# Substitutions in a minibinder against a Novosphingobium NTF2 family protein

The target was a nuclear transport factor 2 (NTF2) family protein from an unclassified Novosphingobium, possibly a single domain of it.

Target sequence: MDNANLEATLDYVKSRWDIVDCVNRYTRGMDRLDRESALSAFHEDAVLDYGVFVGSPAEFFDYFSELHRHHHHSTNHMICNHVCDLDGDAAHTETYFAVANNNVGDPPFSLAGGRYVDRFERRDGRWAIAARLCIGEWDATPGNELAETLIAKFKEVFSISRDRNDASYRRPLNVDPARIGTNIAV

Starting binder, 66 residues: MRARMTLEEFERAFAEFVRQFREAKETGDADSVVRSFLRVLEDAAANGDDDDGNAAALFLRFLRFV

A model of the two together, with the target as the first chain:
């Protein structure tokens, strides 16, 4: 048995998971307006290029989270295909994304998609983004007439918010015993 | 009275937004600054049908990707 080979394999596997987890924490942070979650994906000295904004993660989050709070009722980022070229303490990734937006005003709903092209660095055992290009590639404004009604029903039942009151922060997560055996009435 | 916003006008508006936002973080009323900026952009965008020629509309569309 070769313990050095096993350790290298485990390091590779853990590194791949940690890298993907950064992208997930960023998008969750934007969707929940959770600064700690979003910024945890980046090194402090990272540079983000989103086209109309080029700058630090902290400035990016502070400007755009507040713009999102007032321009969108909610956002839902979907992380898709992910390719990772890992080389020691550096990694280069391409991550496809789509985002569904429920908007304040018109259009009431939009979809957009593109790619995050990222350079990751491992520093003191921590993987995080050091450079990001956000490349927008498409958007659309499909009809979504029934979504507002359905969304309202879910908000009646669950704690849904863009702050720490959201159900996703509950520890432990439980199903409310009073809801066992009930039906959603329309 | 609504007017299209040129790229130069947008750049000035965005720079002023950034300046006001930084000050408001120190004094605690960033919400008012953000709402005011979005209102200006929404008003300017409402009179344009050509996103390429209306920087306000283009920026609001760009928020879809963030």
């Amino acid at each position: 048995m070769d313990n050095a080979n096993l350790e290298a394999t485990l390091d590779y596997v853990k590194s791949r998971w940690d890298i993907v987890d950064c992208v997930n924490r960023y998008t969750r942070g934007m969707d929940r307006l959770d600064r700690e979650s979003a910024l945890s994906a980046f090194h402090e000295d990272a540079v983000l290029d989103y086209g109309v904004f080029v700058g630090s993660p902290a400035e990016f989050f502070d400007y755009f989270s507040e713009l999102h709070r007032h321009h969108h009722h909610s956002t839902n980022h979907m992380i898709c295909n992910h390719v990772c070229d890992l080389d020691g303490d550096a990694a280069h990734t391409e991550t496809y994304f789509a985002v569904a937006n429920n908007n304040v005003g018109d259009p009431p709903f939009s979809l957009a998609g593109g790619r995050y092209v990222d350079r990751f660095e491992r520093r003191d055992g921590r993987w995080a983004i050091a450079a990001r290009l956000c490349i927008g590639e498409w958007d659309a404004t499909p009809g979504n007439e029934l979504a507002e009604t359905l969304i309202a029903k879910f908000k009646e039942v669950f704690s849904i918010s863009r702050d720490r009151n959201d159900a996703s922060y509950r520890r432990p997560l439980n199903v409310d015993p009073a809801r066992i055996g009930t039906n959603i009435a329309v | 009275m609504r007017a299209r916003m040129t790229l130069e006008e947008f750049e000035r508006a965005f720079a002023e937004f950034v300046r006001q936002f930084r000050e408001a973080k120190e004094t605690g009323d960033a919400d008012s600054v953000v709402r005011s900026f979005l209102r200006v952009l929404e008003d300017a965008a409402a009179n344009g049908d050509d996103d390429d020629g209306n920087a306000a509309a283009l920026f609001l569309r760009f928020l879809r990707f963030v």

The site included a helical stretch of the target from E59 to H71, a loop bearing Y50 and V52, and strands bearing A112, G136, W138 and D139. The binder's first two helices lay against the helical stretch, while its third reached the loop and strands.

All structures and binding outcomes were computed, and none was measured. Each mutant was built on the best binder so far, called the reference, and compared with it.

## F to M at position 37, F to V at 62, R to Y at 64

These substitutions were expected to weaken binding greatly. Binder F37 had rested on target L67, F62 on target Y50 and V52, and R64 had formed a salt bridge with target D139. The mutant could not be placed reliably, so its new contacts were unknown.

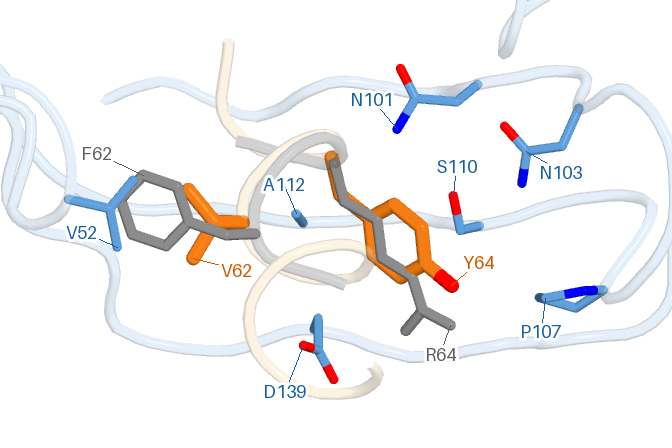
R to Y at position 64 and F to V at 62 near target V52, N101, S110 and D139, with old side chains gray, new ones orange and target residues blue. In every panel, a dashed line is a polar contact in that particular model; the text goes by what most predictions agree on, which may be fewer bonds.

## R to K at position 22, F to A at 59, L to Y at 60

Once these were introduced, the predicted interaction weakened. Binder K22 lost arginine's salt bridge to target E59 and hydrogen bond to Y63. The small A59 still touched target V52 but no longer reached F64 or L67. Binder Y60 gained packing on target H71 and a hydrogen bond to the D106 backbone, apparently too little to compensate.

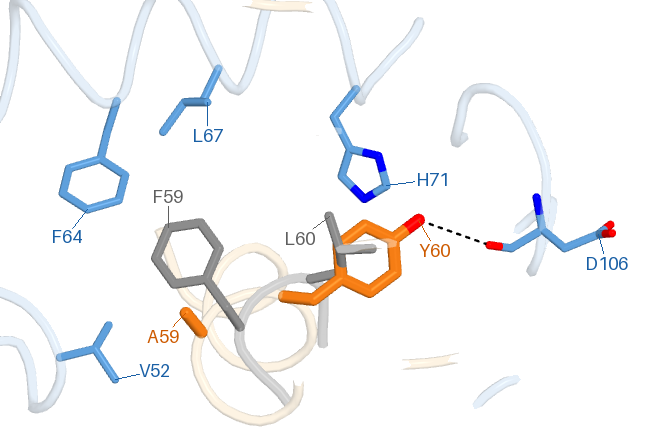
F to A at position 59 and L to Y at 60, with target V52, F64, L67, H71 and D106.

## F to L at position 17, F to D at 59

Carrying this pair, the binder was probably far weaker than the reference, and no dependable pose emerged. Both phenylalanines had packed on target L67, with F59 also covering V52 and F64. Aspartate was presumably a poor match for that nonpolar patch.

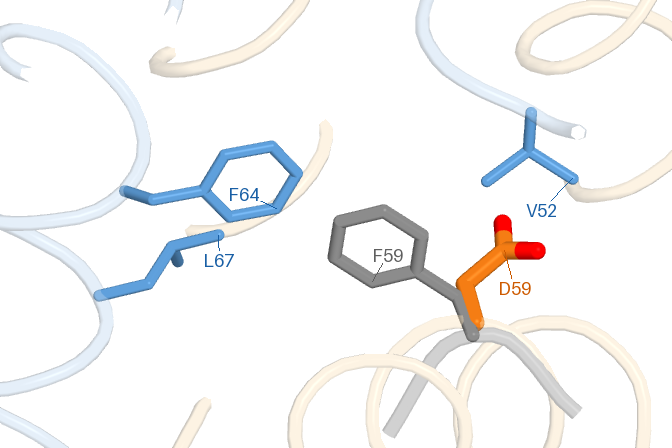
F to D at position 59, with target V52, F64 and L67.

## V to S at position 34, R to K at 35, E to R at 42

Computed binding placed this mutant above the reference, which it replaced. Binder E42 had only grazed target H71, whereas the longer R42 hydrogen-bonded to H71 and the H70 backbone. Binder L38 also gained packing on target H71. These additions may have outweighed the smaller reach of binder S34, which kept target E66 but lost L67 and H70. Binder K35 packed on target H70 as arginine had.

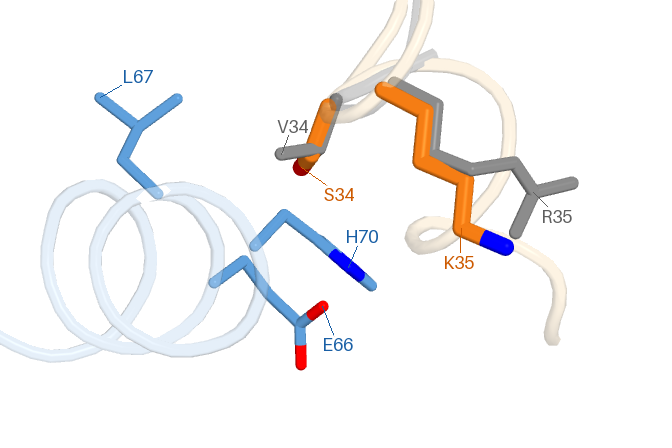
V to S at position 34 and R to K at 35, with target E66, L67 and H70.

## F to L at position 17, L to R at 38, F to Y at 65

This set was expected to weaken binding sharply. Binder L17 lost target L67 and only brushed Y63, while R38 held none of leucine's contacts with target L67, H70 and H71. Binder Y65 added hydrogen bonds to target D139 and the W138 backbone, but the lost helix packing probably mattered more.

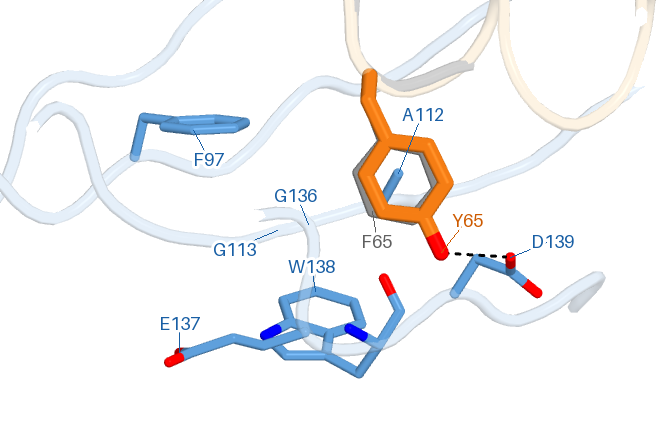
F to Y at position 65, with target A112, G136, W138 and D139.

## F to M at position 17, F to R at 21, F to Y at 65

With these in place, the modelled interaction weakened. Binder M17 lost hold of target Y63 and L67, and R21 traded ring packing on target D62 and Y63 for hydrogen bonds to their backbone. The salt bridges from binder R22 and K25 also disappeared. Binder Y65 kept phenylalanine's packing and again added hydrogen bonds, which pointed to the first helix as the likelier problem.

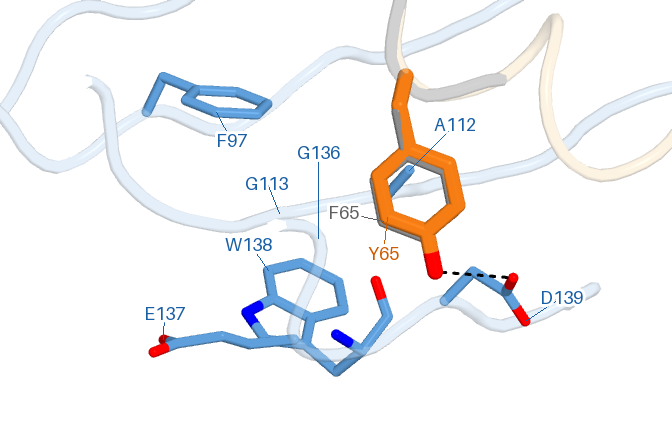
F to Y at position 65, with target A112, G113, G136, W138 and D139.

## D to L at position 31, L to E at 63, F to M at 65

Carrying these, the binder was predicted to be much weaker than the reference. Binder M65 touched only target F97 and G136, where the flat ring had spanned A112, G113, G136, W138 and D139. Binder E63 hydrogen-bonded to target H68, H71 and H72 but gave up leucine's packing on F64. Binder L31 packed on target H70 instead of hydrogen-bonding to it and removed a negative charge near E66, though any benefit was masked.

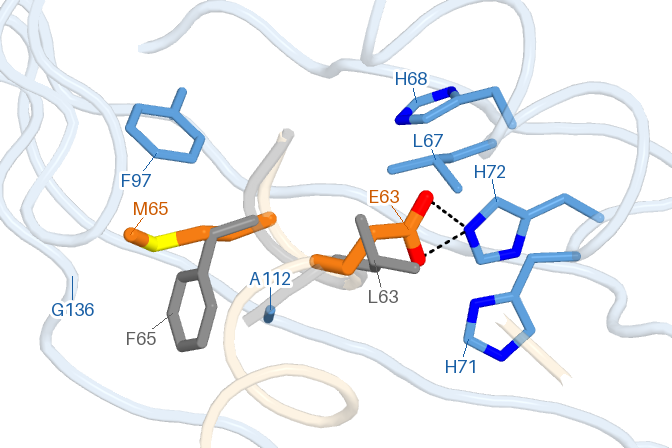
F to M at position 65 and L to E at 63, with target H68, H71, H72, F97 and G136.

## F to N at position 21, F to L at 59

The prediction put this pair far below the reference. Binder F21 had covered target D62, Y63 and E66, but N21 merely skimmed D62 and E66. Binder L59 lost target V52 and L67 and scarcely reached F64, suggesting that a smaller hydrophobic side chain could not span this patch.

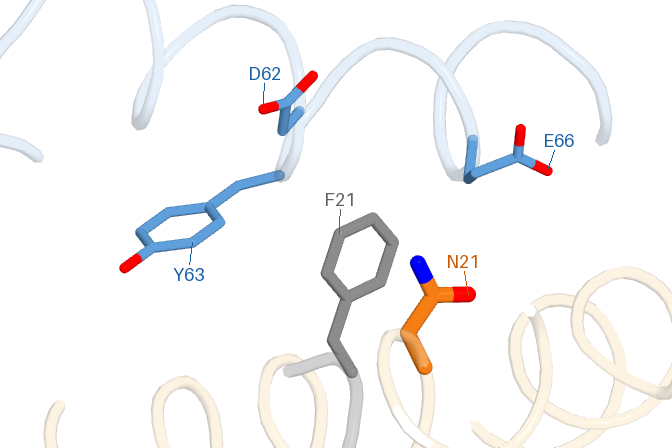
F to N at position 21, with target D62, Y63 and E66.

## S to H at position 34, K to D at 35, F to K at 62

These substitutions were expected to weaken binding severely. Binder H34 gained target L67 and a hydrogen bond to the Y63 backbone, while D35 and K62 kept the packing on target H70 and V52, respectively. However, binder F17 lost target L67 and F21 lost E66. The bulkier histidine may have displaced them, although the contacts did not settle the cause.

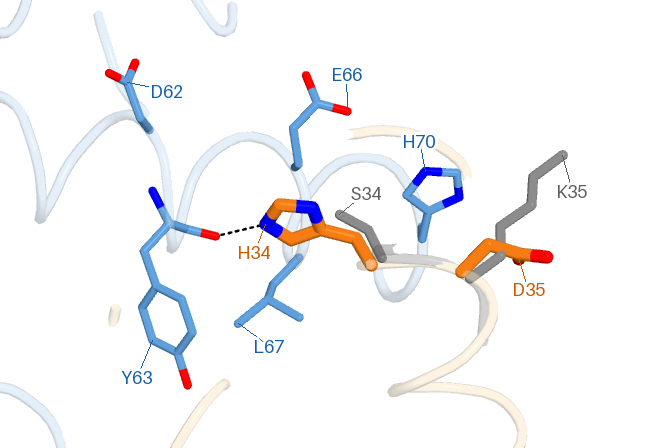
S to H at position 34 and K to D at 35, with target Y63, E66, L67 and H70.

## F to I at position 37, R to M at 42, F to N at 65

Once these were introduced, the predicted interaction became far weaker, with no trustworthy pose. They removed the binder rings that had packed on target L67 and the strands, along with the arginine hydrogen-bonded to target H70 and H71. Their effects could not be separated.

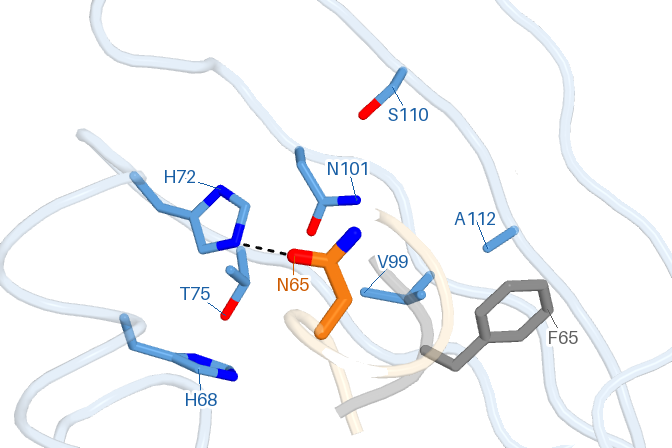
F to N at position 65, with target H68, H72, V99, N101, S110 and A112.

## L to Y at position 63, R to K at 64

Carrying this pair, the binder was probably much weaker than the reference. Binder L63 had sat against target F64 and H71, and R64 against N101, S110 and D139. Tyrosine may have been too large, but the mutant's position was too uncertain to tell.

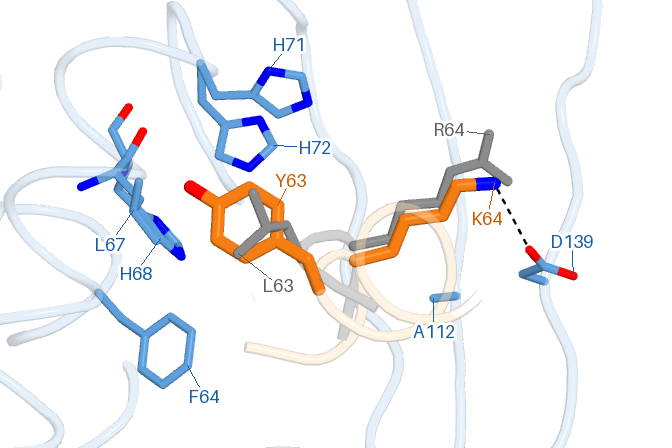
R to K at position 64 and L to Y at 63, with target F64, H68, H71 and D139.

## M to G at position 1, E to Q at 11, D to A at 31

Computed binding ranked this mutant above the reference, and it was carried forward. Binder positions 1 and 11 had no stable target contact before or after. Binder D31 had hydrogen-bonded to target H70 but sat near the like-charged E66, whereas A31 only grazed both. Relief of that repulsion was a plausible explanation.

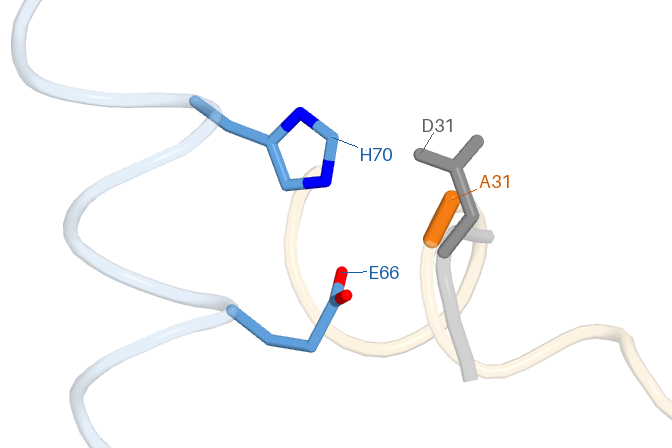
D to A at position 31, with target E66 and H70.

## R to W at position 61, F to Y at 62, R to K at 64

This set was expected to weaken binding greatly. At target D139, binder W61 offered a hydrogen bond in place of a salt bridge, K64 kept its salt bridge but lost packing, and F65 lost packing too. Binder Y62 gained target G51 and kept V52 but left Y50 and F64. A looser hold on target D139 may have contributed.

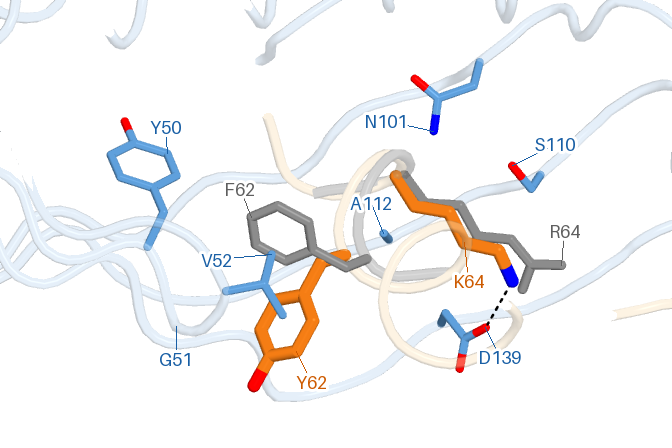
R to K at position 64 and F to Y at 62, with target Y50, G51, V52 and D139.

## A to V at position 30, F to H at 62

With these introduced, the predicted interaction strengthened, and the mutant became the reference. Binder A30 had hardly reached target E66, while the larger V30 packed on it. Binder H62 kept target V52 but lost Y50 and F64, so valine seemed the likelier source of the gain.

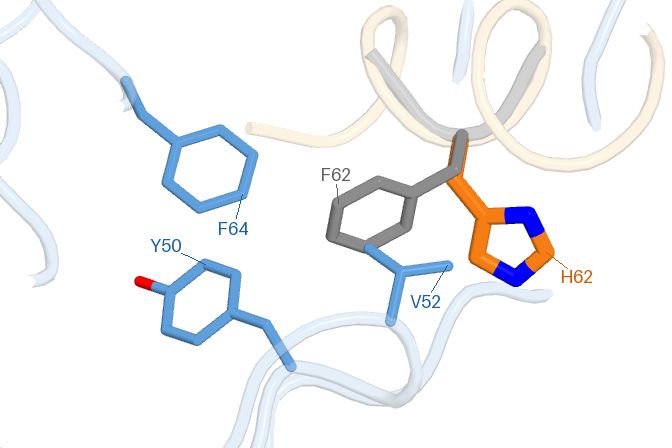
F to H at position 62, with target Y50, V52 and F64.

## R to S at position 2, V to M at 18, H to F at 62

Carrying these, the binder was probably about as strong as the reference, which was retained. Binder position 2 stayed off the target, M18 packed on target Y63 like valine, and F62 packed on target V52 like histidine. This suggested that either ring could serve at position 62.

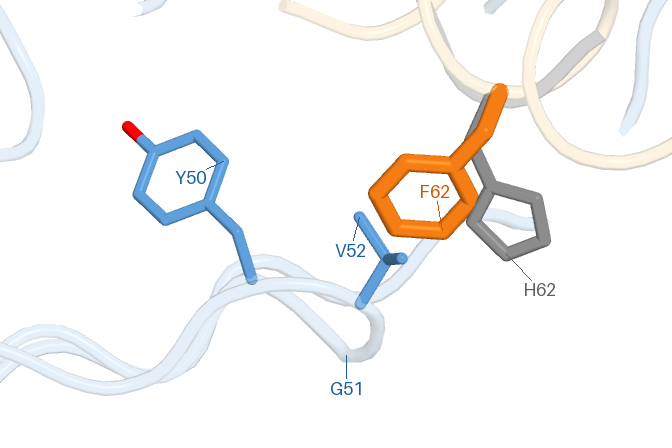
H to F at position 62, with target Y50, G51 and V52.

## What the predictions favored

The best design was predicted to bind far better than the start, with a confidently modelled interface. It carried M to G at position 1, E to Q at 11, A to V at 30, D to A at 31, V to S at 34, R to K at 35, E to R at 42 and F to H at 62.

Final binder: GRARMTLEEFQRAFAEFVRQFREAKETGDVASVSKSFLRVLRDAAANGDDDDGNAAALFLRHLRFV

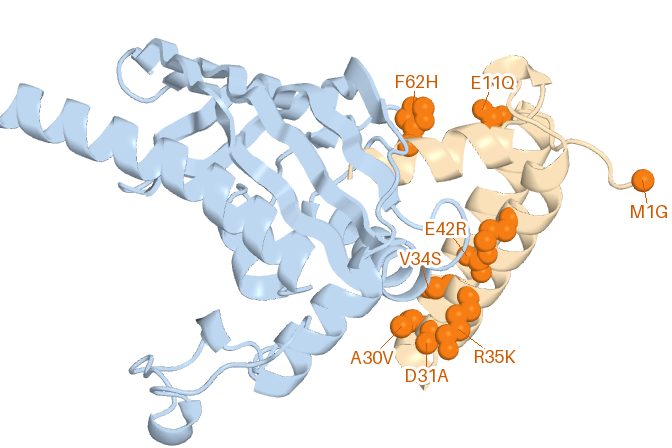
The final complex, with the target pale blue, the binder pale orange and side chains that differ from the start as orange spheres.

The predictions favored large nonpolar side chains on the target's helical stretch: binder F17, F21, F37, L38, F59 and L63, together covering target Y63, F64, L67 and H71. They also favored binder F65 against the target strands, arginines at 61 and 64 beside target D139, and binder R22 and K25 opposite target E59 and D62.

The gains came around the edge of this core, with small uncharged residues at binder positions 30, 31 and 34 near target E66. Arginine at 42 accompanied one gain, although its hydrogen bonds were not evident in the final model. Binder positions 18 and 62 appeared to allow some choice.

Because substitutions always came in groups, individual contributions remained inferences. On that basis, the predictions argued against an acidic residue beside target E66, against shrinking or charging the nonpolar core, and against trading broad packing for extra hydrogen bonds.